# Side-chain replacements in a minibinder against a DUF1642 protein

The binder covers a surface of strands, loops and a short helix on a DUF1642 domain-containing protein from unclassified Caudoviricetes. Nonpolar side chains lie there among polar and charged ones.

Target sequence: MKHKHYEMIMAKAANMDLVVFYKLPCEEWWQPDSECESLPDEVEIDYFLCLPQHKDACLHWLNTGEVQGLVCGKWVDLYQEDMDMSLPLSFRCKLNEFRIKPRKEKRWIGVYKNGATTDACLLRKEAENHPMITDVSVNDWQFIEIEVEV

Starting 68-residue minibinder: SLLERAEKLMERFEENYSEDMEEDDVILVYFLFYVFPQAVKEGDYEEAKEAFEEFARKAEKLIEEANQ

Folding the sequences together gives this model.
């Protein structure tokens, strides 16, 4: 009878650069194993492996975060339904590119009549009160809401 | 449709699978196939067509090499 983690133990032994993630039975969150020579050999622990280049994206995905994969020059959202078939091994593939999905937040900017802009502000009032705006110039500014990636 | 063409090509790929195929390439073909429907939904037609063409080129190359 093979060890529960037989495939992962063999994969790690064949490439010791693979990152090992673990999740204890009583816990919700995956964590990276900091010991680079460690094998995923504890029967009661859940493990996952990825190439070092995918470490941050893979950990984010394991903890139910939003991750994107690169397909023909475009970043495409990855869904949990896709994970049962191909995506777990894809984190071991050097030909794939993954990223943590950028989040979009709303900000306010002031735009001067010549196209100059203030820094992005969380609140409209902050853009309206920006130091670049003087009493003399105030009527030459417009205030718009934009989306930014953070 | 692009989806029907992708399914037929994947059937052909699986029929011609060879243990001599490079593992990273096989994993990439499966990744592209399973992610491809989302690219079709999220992109315009030209982006979806480019994604399909990348998947098809890779799968067909592996099939061709397996049948040398």
């Amino acid at each position: 009878m093979k060890h529960k983690h037989y495939e992962m133990i063999m994969a790690k032994a064949a490439n010791m650069d693979l990152v090992v993630f673990y999740k204890l039975p009583c816990e919700e969150w995956w964590q990276p194993d900091s010991e680079c020579e460690s094998l995923p050999d504890e029967v009661e622990i859940d493990y996952f492996l990825c190439l070092p280049q995918h470490k941050d994206a893979c950990l984010h995905w394991l903890n139910t975060g939003e991750v994107q994969g690169l397909v023909c020059g475009k970043w495409v959202d990855l869904y949990q339904e896709d994970m049962d078939m191909s995506l777990p091994l894809s984190f071991r593939c050097k030909l794939n590119e993954f990223r943590i999905k950028p989040r979009k937040e709303k900000r306010w900017i002031g735009v001067y009549k010549n196209g100059a802009t203030t820094d992005a502000c969380l609140l409209r009032k902050e853009a309206e009160n920006h130091p670049m705006i003087t009493d003399v110039s105030v009527n030459d500014w417009q205030f718009i809401e934009i989306e930014v990636e953070v | 449709s692009l989806l029907e063409r992708a399914e037929k090509l994947m059937e052909r790929f699986e029929e011609n699978y060879s243990e001599d195929m490079e593992e990273d390439d096989v994993i990439l073909v499966y990744f592209l196939f399973y992610v491809f429907p989302q690219a079709v939904k999220e992109g315009d037609y030209e982006e979806a067509k480019e994604a399909f063409e990348e998947f098809a080129r890779k799968a067909e190359k592996l099939i061709e090499e397996a049948n040398q």

Each mutant is compared with the reference, the best design so far, and its replacements are carried forward only if it becomes the new reference. All structures and binding effects come from computation, not experiment.

## F31L

F31, in binder helix 2, rests against target L78, L87, S90, N96 and F98. Leucine here is predicted to weaken binding. The mutant cannot be placed reliably on the target, so its contacts are unknown, but leucine may be too small for this site.

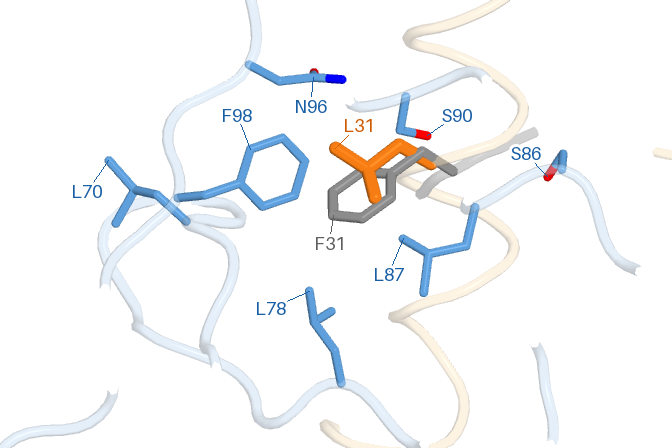
F31L, with the old side chain in gray, the new in orange, and target residues including L78, S90, N96 and F98 in blue. Here and below, any dashes link polar atoms that lie close in one sampled model; some don't hold up in repeat predictions, and the text doesn't count them.

## D24S

Earlier in helix 2, D24 lies against the target loop at C93, K94 and L95. The serine mutant ranks worse. No dependable model of its complex emerges, though the lost negative charge may matter beside K94.

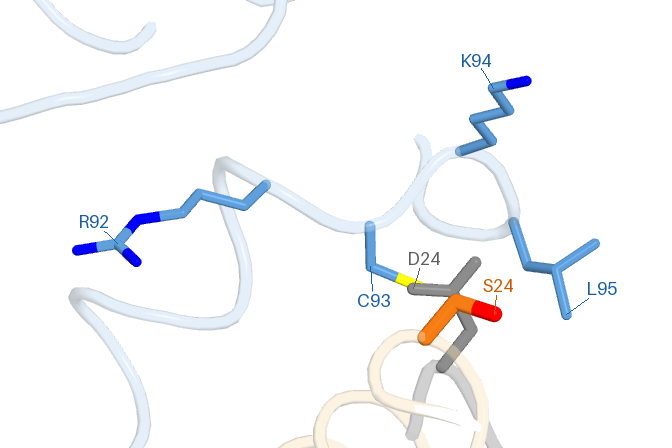
D24S beside target C93, K94 and L95.

## L28Y

L28, in helix 2, touches target L95. Tyrosine brings a large predicted gain, and this mutant becomes the reference. The ring keeps L95 and also reaches target N96, which probably seats the helix better against the loop.

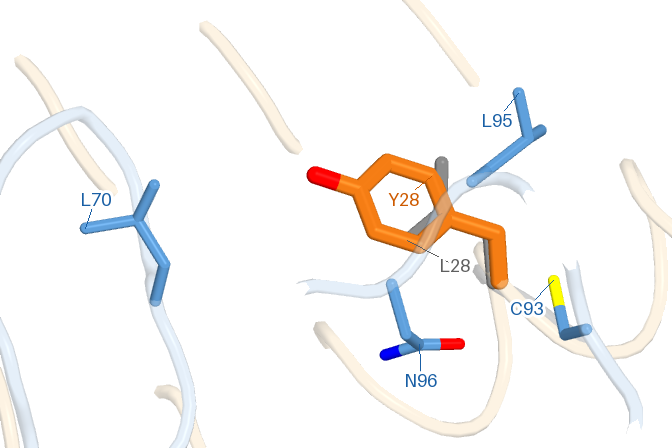
L28Y with target L95 and N96.

## Y28Q

Glutamine replaces the tyrosine that spans target L95 and N96. The mutant is predicted to bind more weakly. Q28 touches L95 and hydrogen-bonds to its backbone, but this apparently does not offset losing N96 and the contact of binder I27 with target S90.

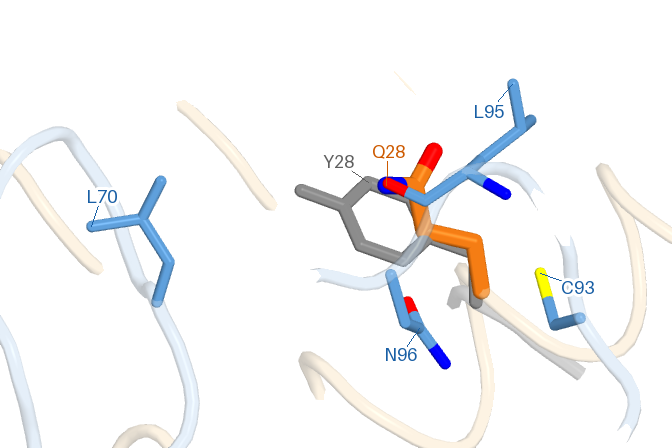
Y28Q near target C93, L95 and N96.

## E47F

In binder helix 3, E47 forms a salt bridge with target K74. Phenylalanine is predicted to strengthen binding and is carried forward. Its ring lies across target V71, K74 and V76, while binder D24 and D44 gain salt bridges to target K94 and K74, respectively. Binder E42 no longer sits close to the like-charged target D77, although binder E54 loses a hydrogen bond to the target C72 backbone. This strand surface seems to prefer a nonpolar partner to an acid.

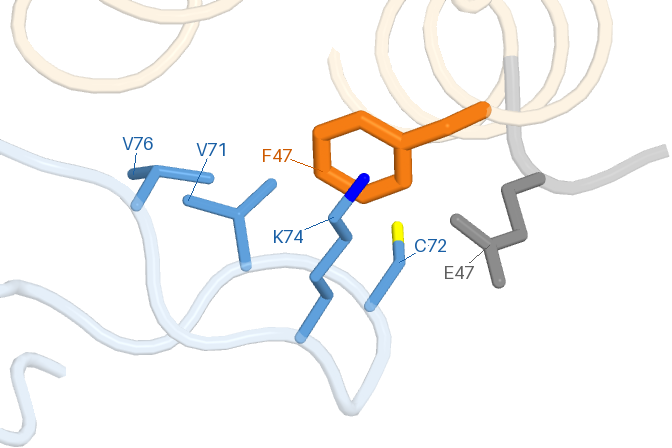
E47F against target V71, K74 and V76.

## F47D

Aspartate replaces the ring covering target V71, K74 and V76. The result is a predicted loss. D47 pairs with K74 but misses both valines, binder D44 loses its salt bridge, and binder E42 again approaches target D77. Another acid probably suits this neighbourhood poorly.

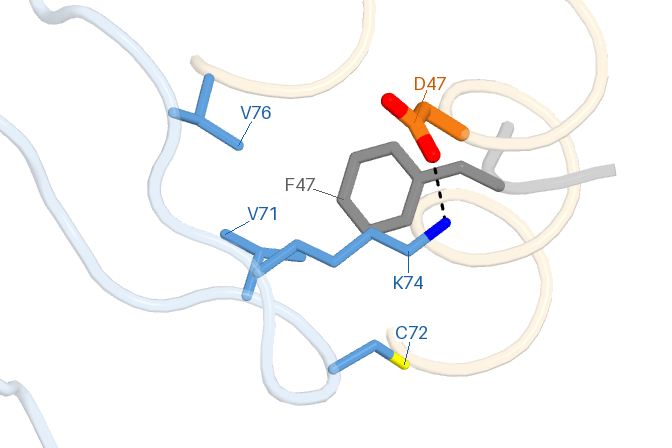
F47D with target V71, K74 and V76.

## D24W

In the reference, D24 touches target C93, K94 and L95 and forms a salt bridge with K94. Tryptophan ranks worse. It meets the same residues without the salt bridge, suggesting that charge matters more here than bulk.

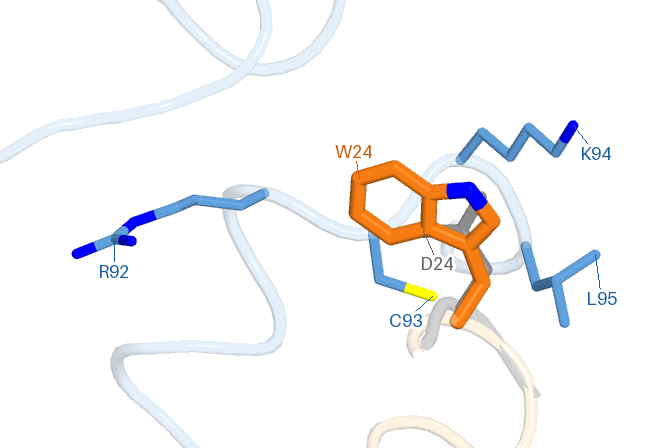
D24W next to target C93, K94 and L95.

## Y30Q and F47E

Y30, in helix 2, only grazes target S86, whereas F47 covers target V71, K74 and V76. Together the replacements are predicted to weaken binding greatly. Q30 still grazes S86, and E47 retains only K74. Binder D44 loses its salt bridge, and binder E42 nears target D77. The resemblance to F47D implicates the acid, but Y30Q may share the cost.

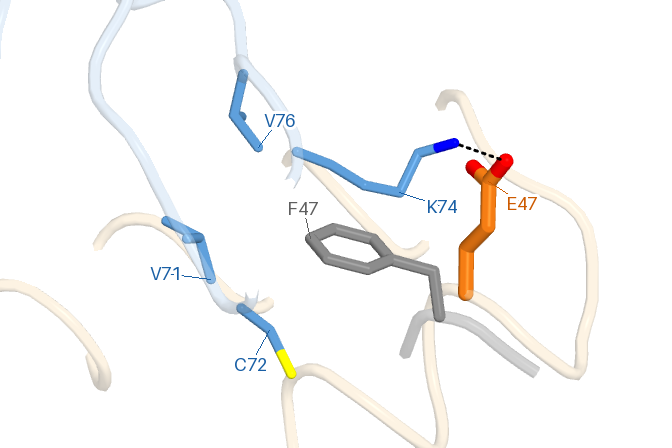
F47E beside target V71, K74 and V76.

## P37K and A39L

Neither P37 nor A39, both in helix 2, makes a lasting target contact. The double mutant ranks better and becomes the reference. K37 forms a salt bridge with target D84, and L39 brushes target V76. Binder F31 gains contact with target S90, while binder Y34 meets target L87 and hydrogen-bonds to the target Y79 backbone. Removing proline may regularize the helix, though neither replacement can be credited alone.

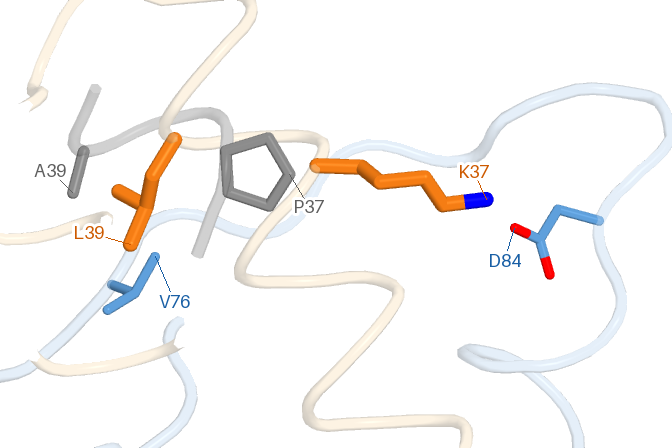
P37K and A39L with target V76 and D84.

## Y28N

Asparagine replaces the ring lying against target L95 and N96. Predicted binding is essentially unchanged, and the reference keeps Y28. N28 touches L95 and hydrogen-bonds to N96. Since leucine and glutamine both miss N96, engaging both target residues may matter more than aromaticity.

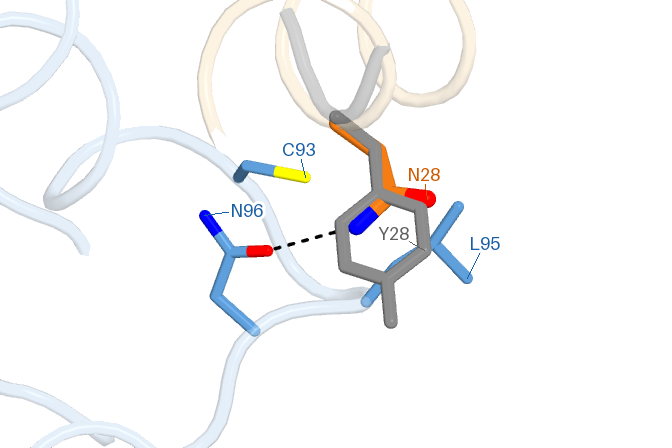
Y28N near target L95 and N96.

## D24M and Y28W

Between them, D24 and Y28 cover the target loop from C93 to N96, with D24 paired to K94. This mutant is predicted to bind far more weakly. M24 keeps only C93, and W28 only N96. Binder F31 loses target S90 and N96, and binder K37 loses its salt bridge. A loosened hold on the loop is the likely cause, with each replacement's share unresolved.

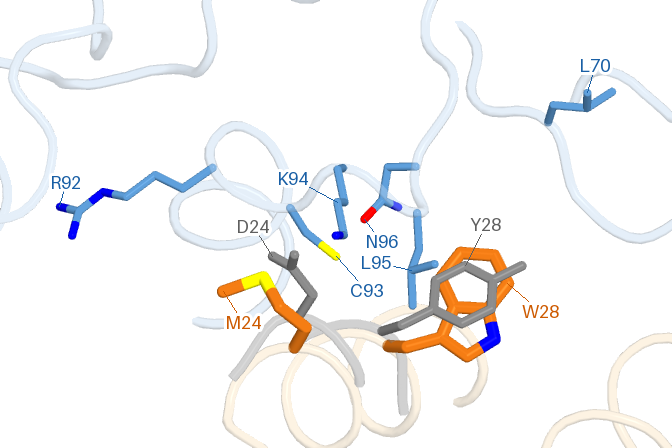
D24M and Y28W along target C93, K94, L95 and N96.

## E54V

E54, in helix 3, touches target C72. The valine mutant ranks about level with the reference and is not retained. V54 keeps that contact, which apparently needs no charge. The salt bridge from binder K37 to target D84 disappears without evident net cost.

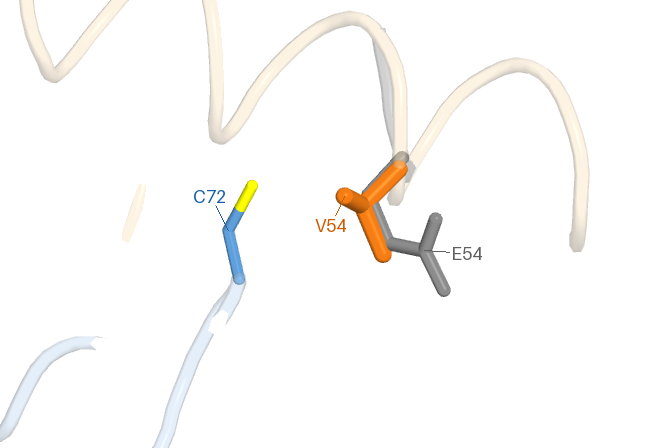
E54V beside target C72.

## V35Y

V35, in helix 2, sits against target V71 and V76. Tyrosine gives a predicted loss. It adds contact with target L78 and a hydrogen bond to the target D77 backbone, but binder F31 loses target L78 and S90, and binder Y34 loses its hydrogen bond. The larger side chain probably crowds its neighbours out of place.

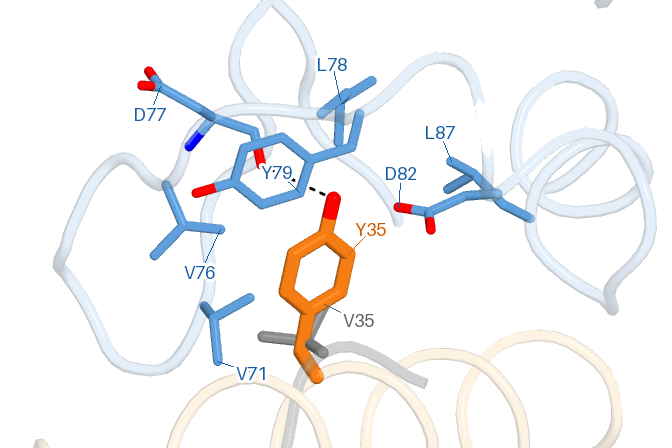
V35Y among target V71, V76, D77 and L78.

## Y28N and Q38R

Y28 meets target L95 and N96, while Q38, also in helix 2, touches target Y79 and hydrogen-bonds to the target backbone at D77 and Y79. The pair is predicted to weaken binding. N28 again engages L95 and N96, whereas R38 touches Y79 without those backbone bonds, and binder K37 and K41 lose their salt bridges. Because Y28N alone is neutral, Q38R is the likelier cause.

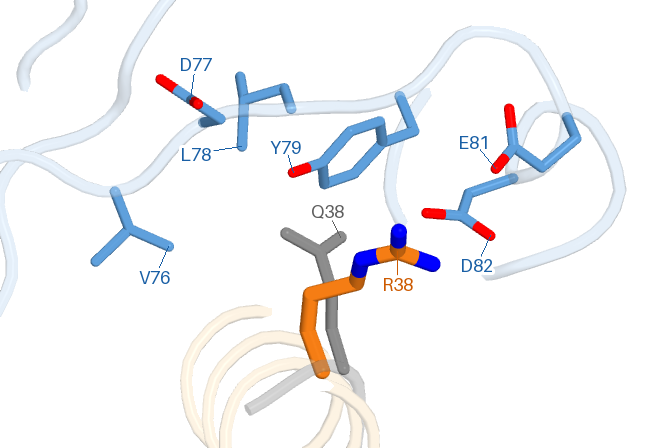
Q38R with target D77, Y79 and E81.

## F47L

Leucine replaces the phenylalanine spanning target V71, K74 and V76. The ranking hardly moves, and F47 stays. L47 touches only K74, so the advantage of phenylalanine over the acids may owe more to removing negative charge than to covering the valines.

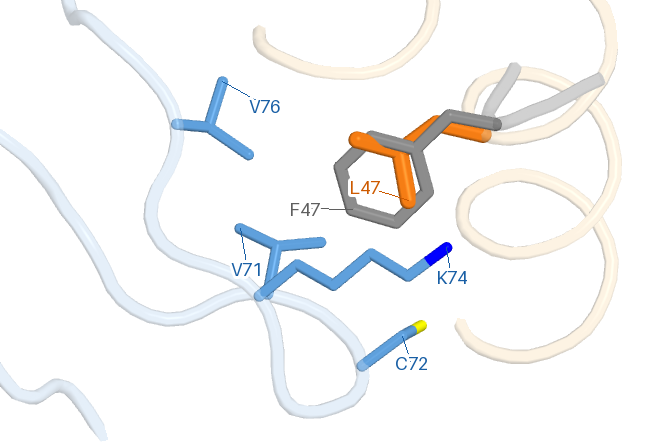
F47L near target V71, K74 and V76.

## F31Y and K41D

F31 now contacts target V71, L78, S90, N96 and F98, and K41, further along helix 2, pairs with target E81. The mutant ranks worse. Y31 loses L78, D41 makes no stable contact, and binder K37 loses its salt bridge. Either a hydroxyl in a largely nonpolar site or an acid near E81 could be responsible.

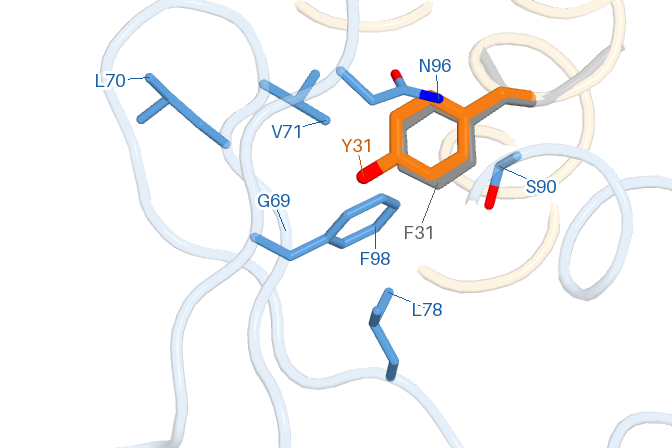
F31Y among target V71, L78, S90, N96 and F98.

## The final design and the target's preferences

The best design carries L28Y, P37K, A39L and E47F. It ranks far better than the start, and its interface is predicted with confidence.

Final sequence: SLLERAEKLMERFEENYSEDMEEDDVIYVYFLFYVFKQLVKEGDYEFAKEAFEEFARKAEKLIEEANQ

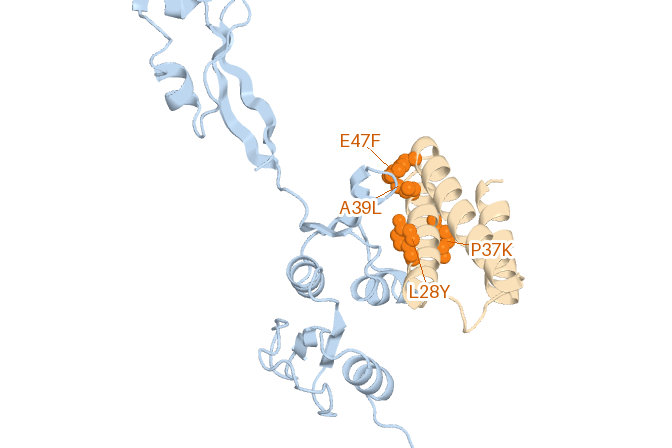
The final complex, with the target in pale blue, the binder in pale orange and side chains that differ from the start as orange spheres.

Binder helix 2 carries most of the interface. At its centre, the predictions favor phenylalanine at 31 and compact valine at 35. They also favor aspartate at 24 beside target K94, and a residue at 28 that engages both target L95 and N96, as tyrosine and asparagine do. Binder Y34 and Q38 supply hydrogen bonds to the target backbone, and lysines at 37 and 41 face target acids. K37 is favored together with L39, although its salt bridge appears dispensable.

On helix 3, the predictions favor nonpolar phenylalanine or leucine at 47 and accept glutamate or valine at 54. They disfavor acids at 47, serine or tryptophan at 24, leucine or glutamine at 28, leucine at 31, tyrosine at 35 and probably arginine at 38.